# A minibinder for a Choreotrichia peptidyl-prolyl cis-trans isomerase

Target isomerase sequence: MNTRQLFNINKRGFASLYNYSSAANPRVYLTVAKGDKRLGDLVFELYAEQAPATSESFRTLCAGSEGQSFAGTSFHQGMSGFGISGGRMGEENVGAFGVRLQDEDLSLRHHKRGQLTLPNDGENTGGSEFTITFGEASYLDGYQTVFGELVDGQRVLDALEAGVDRHGSVSEDFKIVASGQK

Starting binder sequence: MTAEQAYQLFYYLFGPPEGAEGKTPEEVIRSPEFIEHLEEIAPGLSPKRKKYLQRFIAEVKALNQ

The predicted pose of the binder on its target:
């Protein structure tokens, strides 16, 4: 392989190295409102191959099939350039079925805007709360499970970012008003 | 990792840092007193929390070298 071929492969290879997508992965949506105004849907693909338990918990909470759903939950913390967090359902951060989630493949990279990552209170304490990244967040690698990515609704994500500052304030009343599986 | 990113990471993982009133993110992260306090409390945490706080402390110390 000559130098030009290697150079071109390296540029394309970086994009390919961080492709966790699969046609079999489930897709879910969250309908976001700002106050009483519907902003639209965030549509995610969940990395069911790499993070099956986390993906199944999130999918179940989106579908509402076990009596709990993200509908009625809020985005409560966010920092521009970092991410926004939502989906807490009670005092304890527990996943679908009322249990904490085991950490899964922590080797997946926080390499781009719009990834889903699972907050925790130390090892193996993930629950319903989730964070959507606003950009590359490699400093979260090894702390949290990456379990999905945004496939539609970038304008909604942009609106969420416009409602946060760099230091943790969410200045708007952002809520999830509906959710489901596609 | 920048000092602002470290501050955001700390805030995200552990909530607002103690003693940060009136300080910038850089002032907090670069303060030896802040890191010394975290080192004092880290051994008393549950094993789950201790590991992540100790990793954070090590990363900030590396940032400040």
């Amino acid at each position: 392989m000559n130098t030009r071929q290697l150079f071109n492969i390296n540029k394309r290879g970086f994009a390919s190295l961080y492709n966790y997508s699969s046609a079999a992965n489930p897709r879910v949506y969250l309908t976001v409102a700002k106050g009483d105004k519907r902003l639209g849907d965030l549509v995610f693909e969940l990395y069911a191959e790499q993070a099956p338990a986390t993906s199944e918990s999130f999918r179940t909470l989106c579908a509402g099939s076990e009596g709990q759903s993200f509908a009625g939950t809020s985005f409560h913390q966010g920092m521009s350039g970092f991410g926004i967090s939502g989906g807490r359902m009670g005092e304890e951060n527990v996943g679908a079925f009322g249990v904490r989630l085991q950490d899964e493949d922590l080797s997946l990279r926080h390499h781009k805007r719009g990834q889903l990552t699972l907050p925790n209170d130390g090892e193996n304490t993930g629950g319903s709360e989730f964070t959507i990244t606003f950009g590359e967040a490699s400093y979260l690698d090894g702390y949290q499970t990456v379990f999905g990515e945004l496939v539609d609704g970038q304008r909604v994500l942009d609106a969420l970012e416009a409602g946060v500052d760099r230091h943790g304030s969410v200045s708007e009343d952002f809520k999830i008003v509906a959710s489901g599986q596609k | 990792m920048t000092a602002e990113q470290a501050y955001q990471l700390f805030y995200y993982l552990f909530g607002p840092p103690e003693g940060a009133e009136g300080k910038t993110p850089e002032e907090v992260i670069r303060s030896p007193e802040f890191i010394e306090h975290l080192e004092e409390i880290a051994p008393g945490l549950s094993p789950k929390r201790k590991k992540y706080l100790q990793r954070f402390i090590a990363e900030v110390k590396a940032l400040n070298q």

The 65-residue binder met the target mainly through two helices. Helix 1 lay across a largely hydrophobic patch formed by target M79, F82, Y139 and L140. Helix 4 faced the target's N120–T125 loop, which carries the acidic D121 and E123, and both helices reached target Y143. Every residue numbered above 65 belongs to the target, and every edit was to the binder.

All structures and binding outcomes here were computed, not measured in experiments.

## Helix 1 and the F82 patch

The first variant combined Y11->F and Y12->V. Y11 had touched target Q77 and G168, while Y12 had reached F82, P119 and L140 and hydrogen-bonded to T131 and Q144. The variant outperformed the starting design in silico, and both edits were carried forward. F11 added contacts with M79 and F82, whereas V12 kept only F82 and L140. Nonpolar side chains may suit this patch because burying a hydroxyl costs it its bonds to water, though neither edit was tested alone.

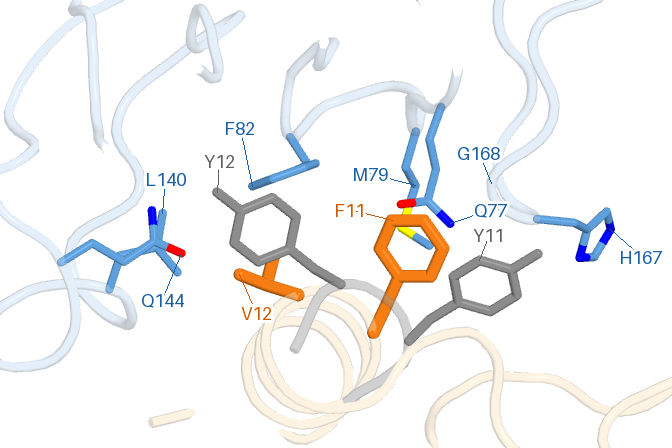
Y11->F and Y12->V near target M79, F82 and L140, with old side chains gray, new ones orange and target residues blue. These views use one predicted model apiece and draw its polar contacts as dashes; the text goes by what most predictions agree on, which may be fewer bonds.

## Helix 4 and the acidic loop

Next came R49->K and E59->M on helix 4. R49 had formed a salt bridge with target D121, and E59 had only grazed Y143. Predicted affinity was about the same, so the best design so far stayed in place. K49 preserved the salt bridge, and M59 made no lasting contact. Either positive side chain appeared able to serve D121.

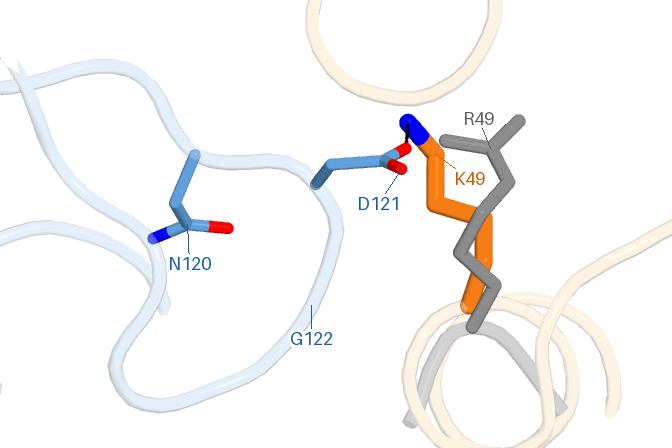
R49->K beside target N120, D121 and G122.

K51->E and Y52->K changed two neighbors. K51 had paired with target E123, and Y52 had rested against G122, hydrogen-bonding to N120 and the backbones of E123 and Y143. This variant ranked far lower than the best design so far. It could not be placed reliably on the target. Glutamate would probably repel E123, and lysine lacks the flat ring that had sat between the loop and Y143.

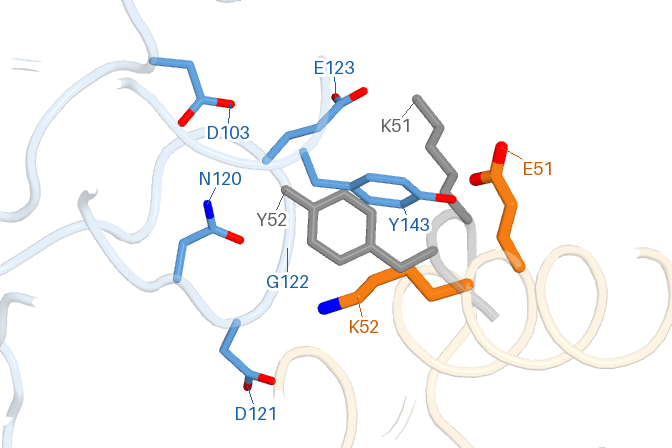
K51->E and Y52->K near target N120, G122, E123 and Y143.

## Both helices around Y139 and Y143

On helix 1, L9->E was paired with F11->L. L9 had leaned on target Y139 and Y143, and F11 on Q77, M79, F82 and G168. Predicted affinity was far lower, and the binding position became uncertain. A charge between two aromatic rings could be costly to bury, and leucine may cover less of the patch than phenylalanine.

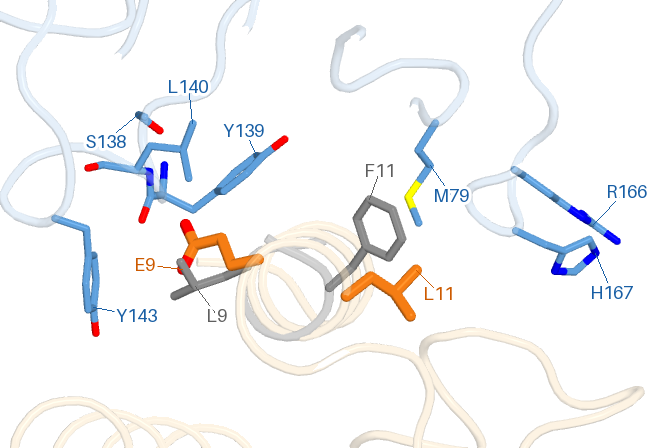
L9->E and F11->L near target M79, Y139 and Y143, with the variant overlaid on the earlier design's pose.

The following variant carried K48->R and F56->W. K48 had lain along target G122 and E123, hydrogen-bonding to the E123 backbone, while F56 had brushed Y143. The pair underperformed by a wide margin in silico. R48 gained a salt bridge with E123, but K51 lost its own, Y52 lost two hydrogen bonds to the loop, and W56 stayed clear of the target. The larger side chains may have disturbed how helix 4 sat.

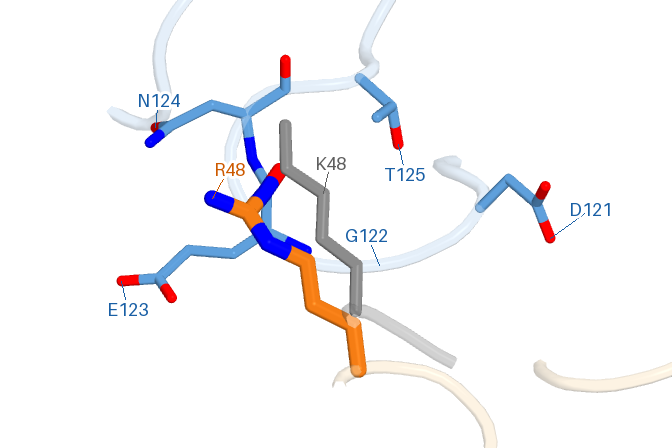
K48->R beside target G122, E123 and T125.

Q5->R and R49->Q touched one helix each. Q5 had rested on target Y139, and R49 had supplied the salt bridge to D121. The result ranked far lower, with no dependable model of the complex. Glutamine cannot form that salt bridge, and arginine may fit poorly beside Y139, but the two effects could not be separated.

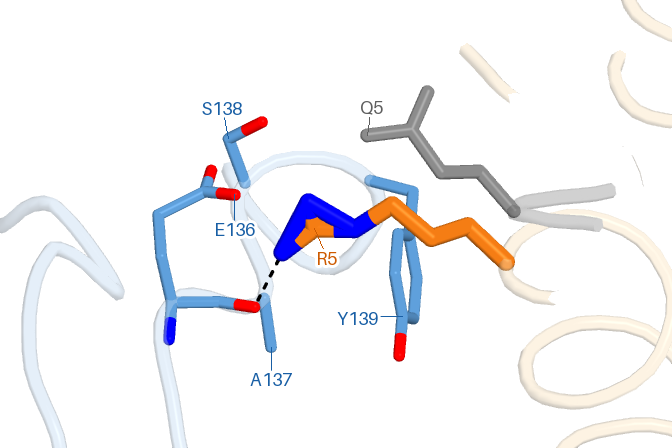
Q5->R near target E136, S138 and Y139.

Another variant made the edits Q8->E and R55->K. Q8 had contacted target M79 and F82 and hydrogen-bonded to Y139, and R55 had lain against Y143 and hydrogen-bonded to it. Predicted affinity was lower. E8 kept the Y139 bond and gained a salt bridge with R166, but left F82. K55 still touched Y143, without the hydrogen bond. The new charge pair apparently did not repay these losses, and arginine's flat, multi-donor tip may suit Y143 better.

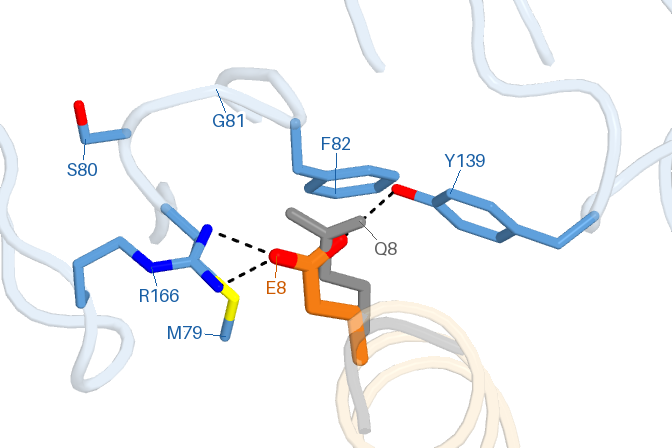
Q8->E among target M79, F82, Y139 and R166.

K48->M and Y52->P replaced two residues that had touched target G122 and hydrogen-bonded to the E123 backbone. This variant underperformed the best design so far in silico. M48 still followed the loop, extending to T125 and making a backbone hydrogen bond with E123. P52 touched E123 and Y143 but had none of tyrosine's hydrogen bonds. Proline may have strained helix 4, and methionine removed a positive charge near an acidic loop.

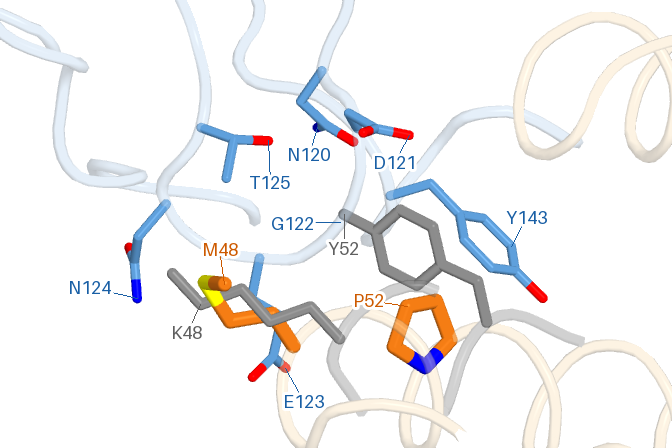
K48->M and Y52->P along the target's N120–T125 loop and Y143.

Back on helix 1, Q8->I accompanied L9->W. Both old residues had touched target Y139, with Q8 also reaching M79 and F82, and L9 reaching Y143. The variant ranked far lower. No trustworthy binding arrangement emerged. Isoleucine cannot make the side-chain hydrogen bond to Y139, and tryptophan may be too large for leucine's space, so added hydrophobicity was not sufficient in itself.

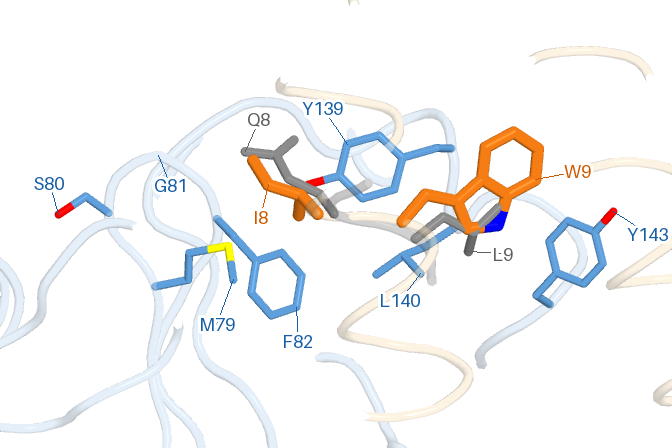
Q8->I and L9->W near target M79, F82, Y139 and Y143.

R49->K returned, this time with R55->F. The two arginines had held the salt bridge to target D121 and a hydrogen bond to Y143, respectively. Predicted affinity was far lower. K49 again kept the salt bridge, but F55 hardly reached Y143, and Y52 lost its bond to the E123 backbone. Because R49->K had been tolerated in another pairing, suspicion fell on the loss of R55's reach and hydrogen bonding, though this remained an inference.

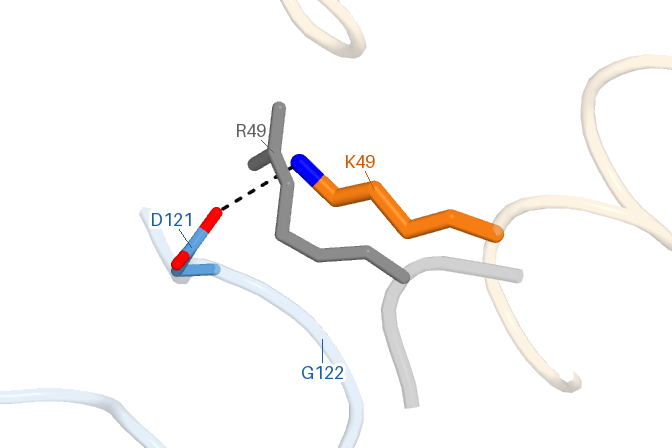
R49->K next to target D121 and G122.

Two methionines were introduced with Q5->M and F56->M. Q5 had touched target Y139, and F56 had made marginal contact with Y143. The design ranked lower than the best so far. M5 stayed on Y139, while M56 had no persistent contact. K48 traded its bond to the E123 backbone for a salt bridge with D103 and a bond to the Y143 backbone, and L9 came away from Y143. These mixed shifts offered no clear explanation.

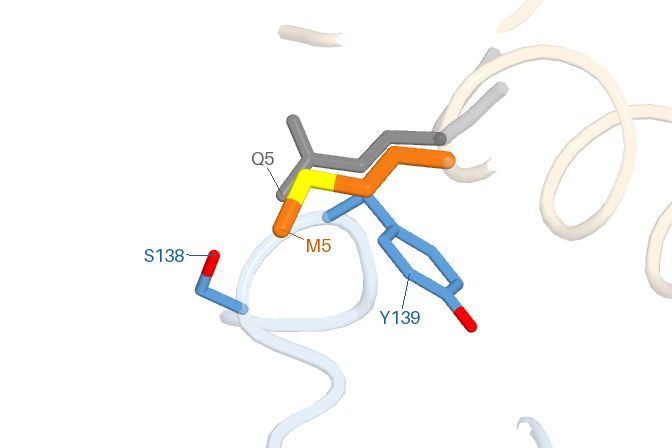
Q5->M beside target S138 and Y139.

K48->E and Y52->L were then made together. K48 had contacted target G122 and E123, and Y52 had spanned from N120 to Y143. In silico, the variant underperformed badly. E48 retained only G122, and L52 only Y143. A negative charge was probably unwelcome near D121 and E123, and leucine appeared unable to bridge the loop and Y143 as a ring had.

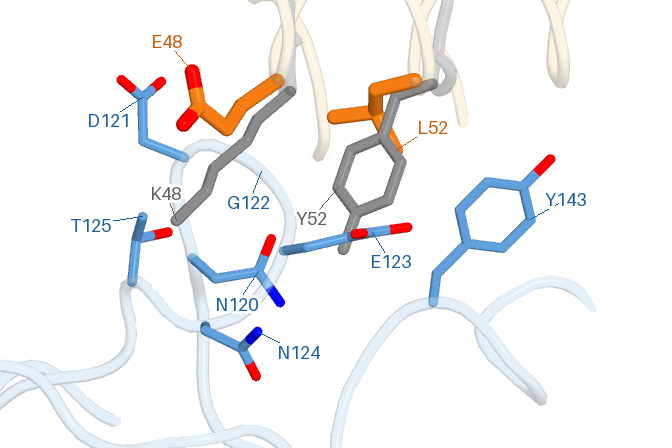
K48->E and Y52->L near target D121, G122, E123 and Y143.

The next edits were Q5->E, at a contact with target Y139, and Y52->H, where tyrosine had bonded to N120, E123 and Y143. Predicted affinity was higher, and this became the best design so far. E5 remained on Y139. H52 touched G122 and Y143 without tyrosine's hydrogen bonds, while L9 gained L140 and R55 bonded to the D141 backbone. A smaller ring may have let both helices settle, which would make ring shape more important than those bonds. E5 could equally have contributed.

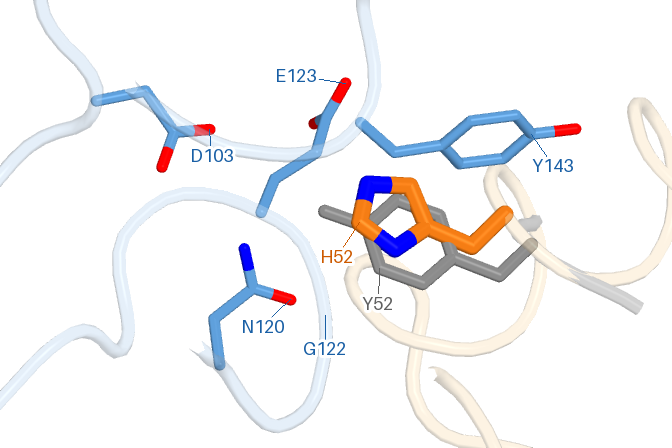
Y52->H among target N120, G122, E123 and Y143.

## The periphery and edges of the interface

K23->R, in a binder loop, was combined with H37->Y in helix 3. Neither old residue had been in regular contact with the target. The variant ranked higher, and both edits were kept. R23 and Y37 also stayed off the target, and the only interface change was the loss of a backbone hydrogen bond between K48 and target E123. The contacts did not explain the gain, though an effect on the binder's own fold was possible.

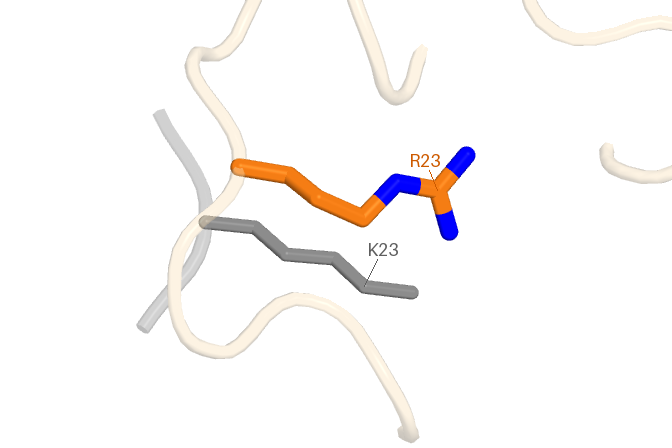
K23->R, with no target residue near enough to be shown.

A3->P in helix 1 and G15->R in the loop after it also replaced residues that had stood apart from the target. Predicted affinity was far lower than for the best design so far. P3 made no contact, and R15 only skimmed target Q77 and E129. Meanwhile M1 left Y139, and R55 lost its bond to the D141 backbone. Both edits restrict backbone freedom, so they may have shifted helix 1 or the turn following it.

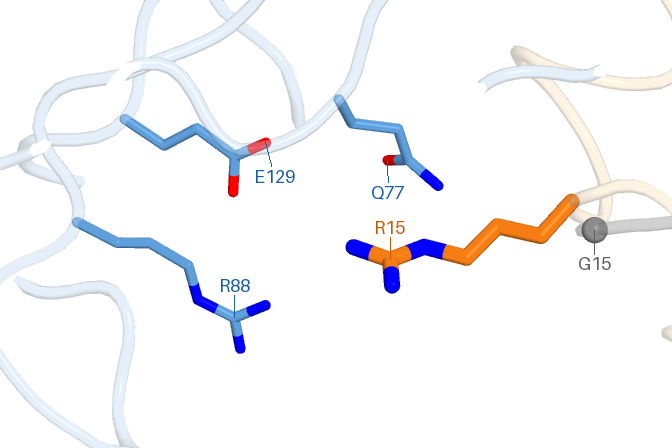
G15->R near target Q77, R88 and E129.

L9->M was tried with K48->Y. L9 had touched target Y139, L140 and Y143, and K48 had lain on G122 and E123. This variant ranked far lower. M9 kept both tyrosines but lost L140. Y48 held the same loop contacts as lysine, yet K51 lost its salt bridge with E123, and new contacts from Y7 to M79 and H167 did not compensate. Branched leucine may fill its site better, and a bulky residue at 48 may crowd K51, which had also lost that bridge in the variant with R48.

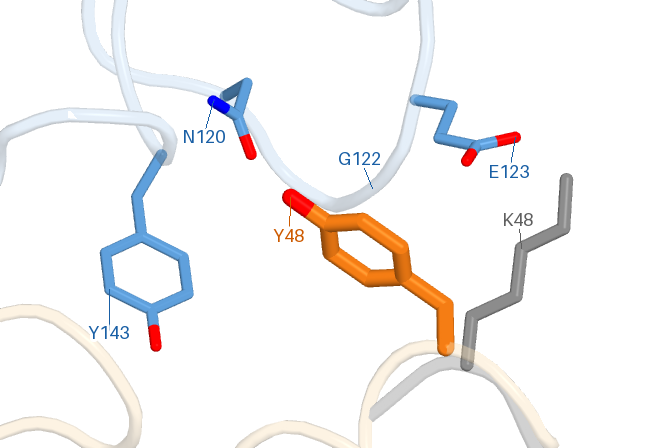
K48->Y near target G122, E123 and Y143, with the old binder overlaid on the new pose.

## What the target wants from a binder

The best design overall carried Q5->E, Y11->F, Y12->V, K23->R, H37->Y and Y52->H. It ranked far higher than the start, and its interface was predicted with confidence.

Final binder sequence: MTAEEAYQLFFVLFGPPEGAEGRTPEEVIRSPEFIEYLEEIAPGLSPKRKKHLQRFIAEVKALNQ

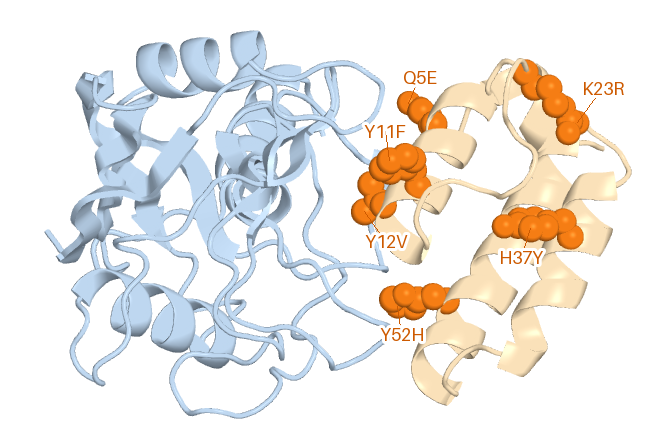
The final complex, with the target pale blue, the binder pale orange and side chains that differ from the start as orange spheres.

Since edits came in pairs, preferences at single positions remain inferences. On helix 1, the predictions favor a well-fitted nonpolar face: L9 against target Y139, L140 and Y143, F11 against M79, a small V12 against F82 and L140, and L13 against Y143. Polar residues are favored at its edge, with E5 on Y139 and Q8 hydrogen-bonded to it.

On helix 4, they favor positive side chains along the target's acidic loop: lysine at 48, arginine or lysine at 49 for D121, and K51 for E123. Target Y143 appears to want a compact ring such as histidine at binder position 52, with R55 alongside bonding to the D141 and G142 backbones and F56 retained.

The predictions disfavor negative charge at binder positions 48 and 51, side chains without an aromatic ring at 52, and replacement of L9, K48 or R55. Backbone-restricting edits around helix 1 also call for caution. Extra bulk or a new salt bridge did not by itself raise predicted affinity when existing contacts were lost.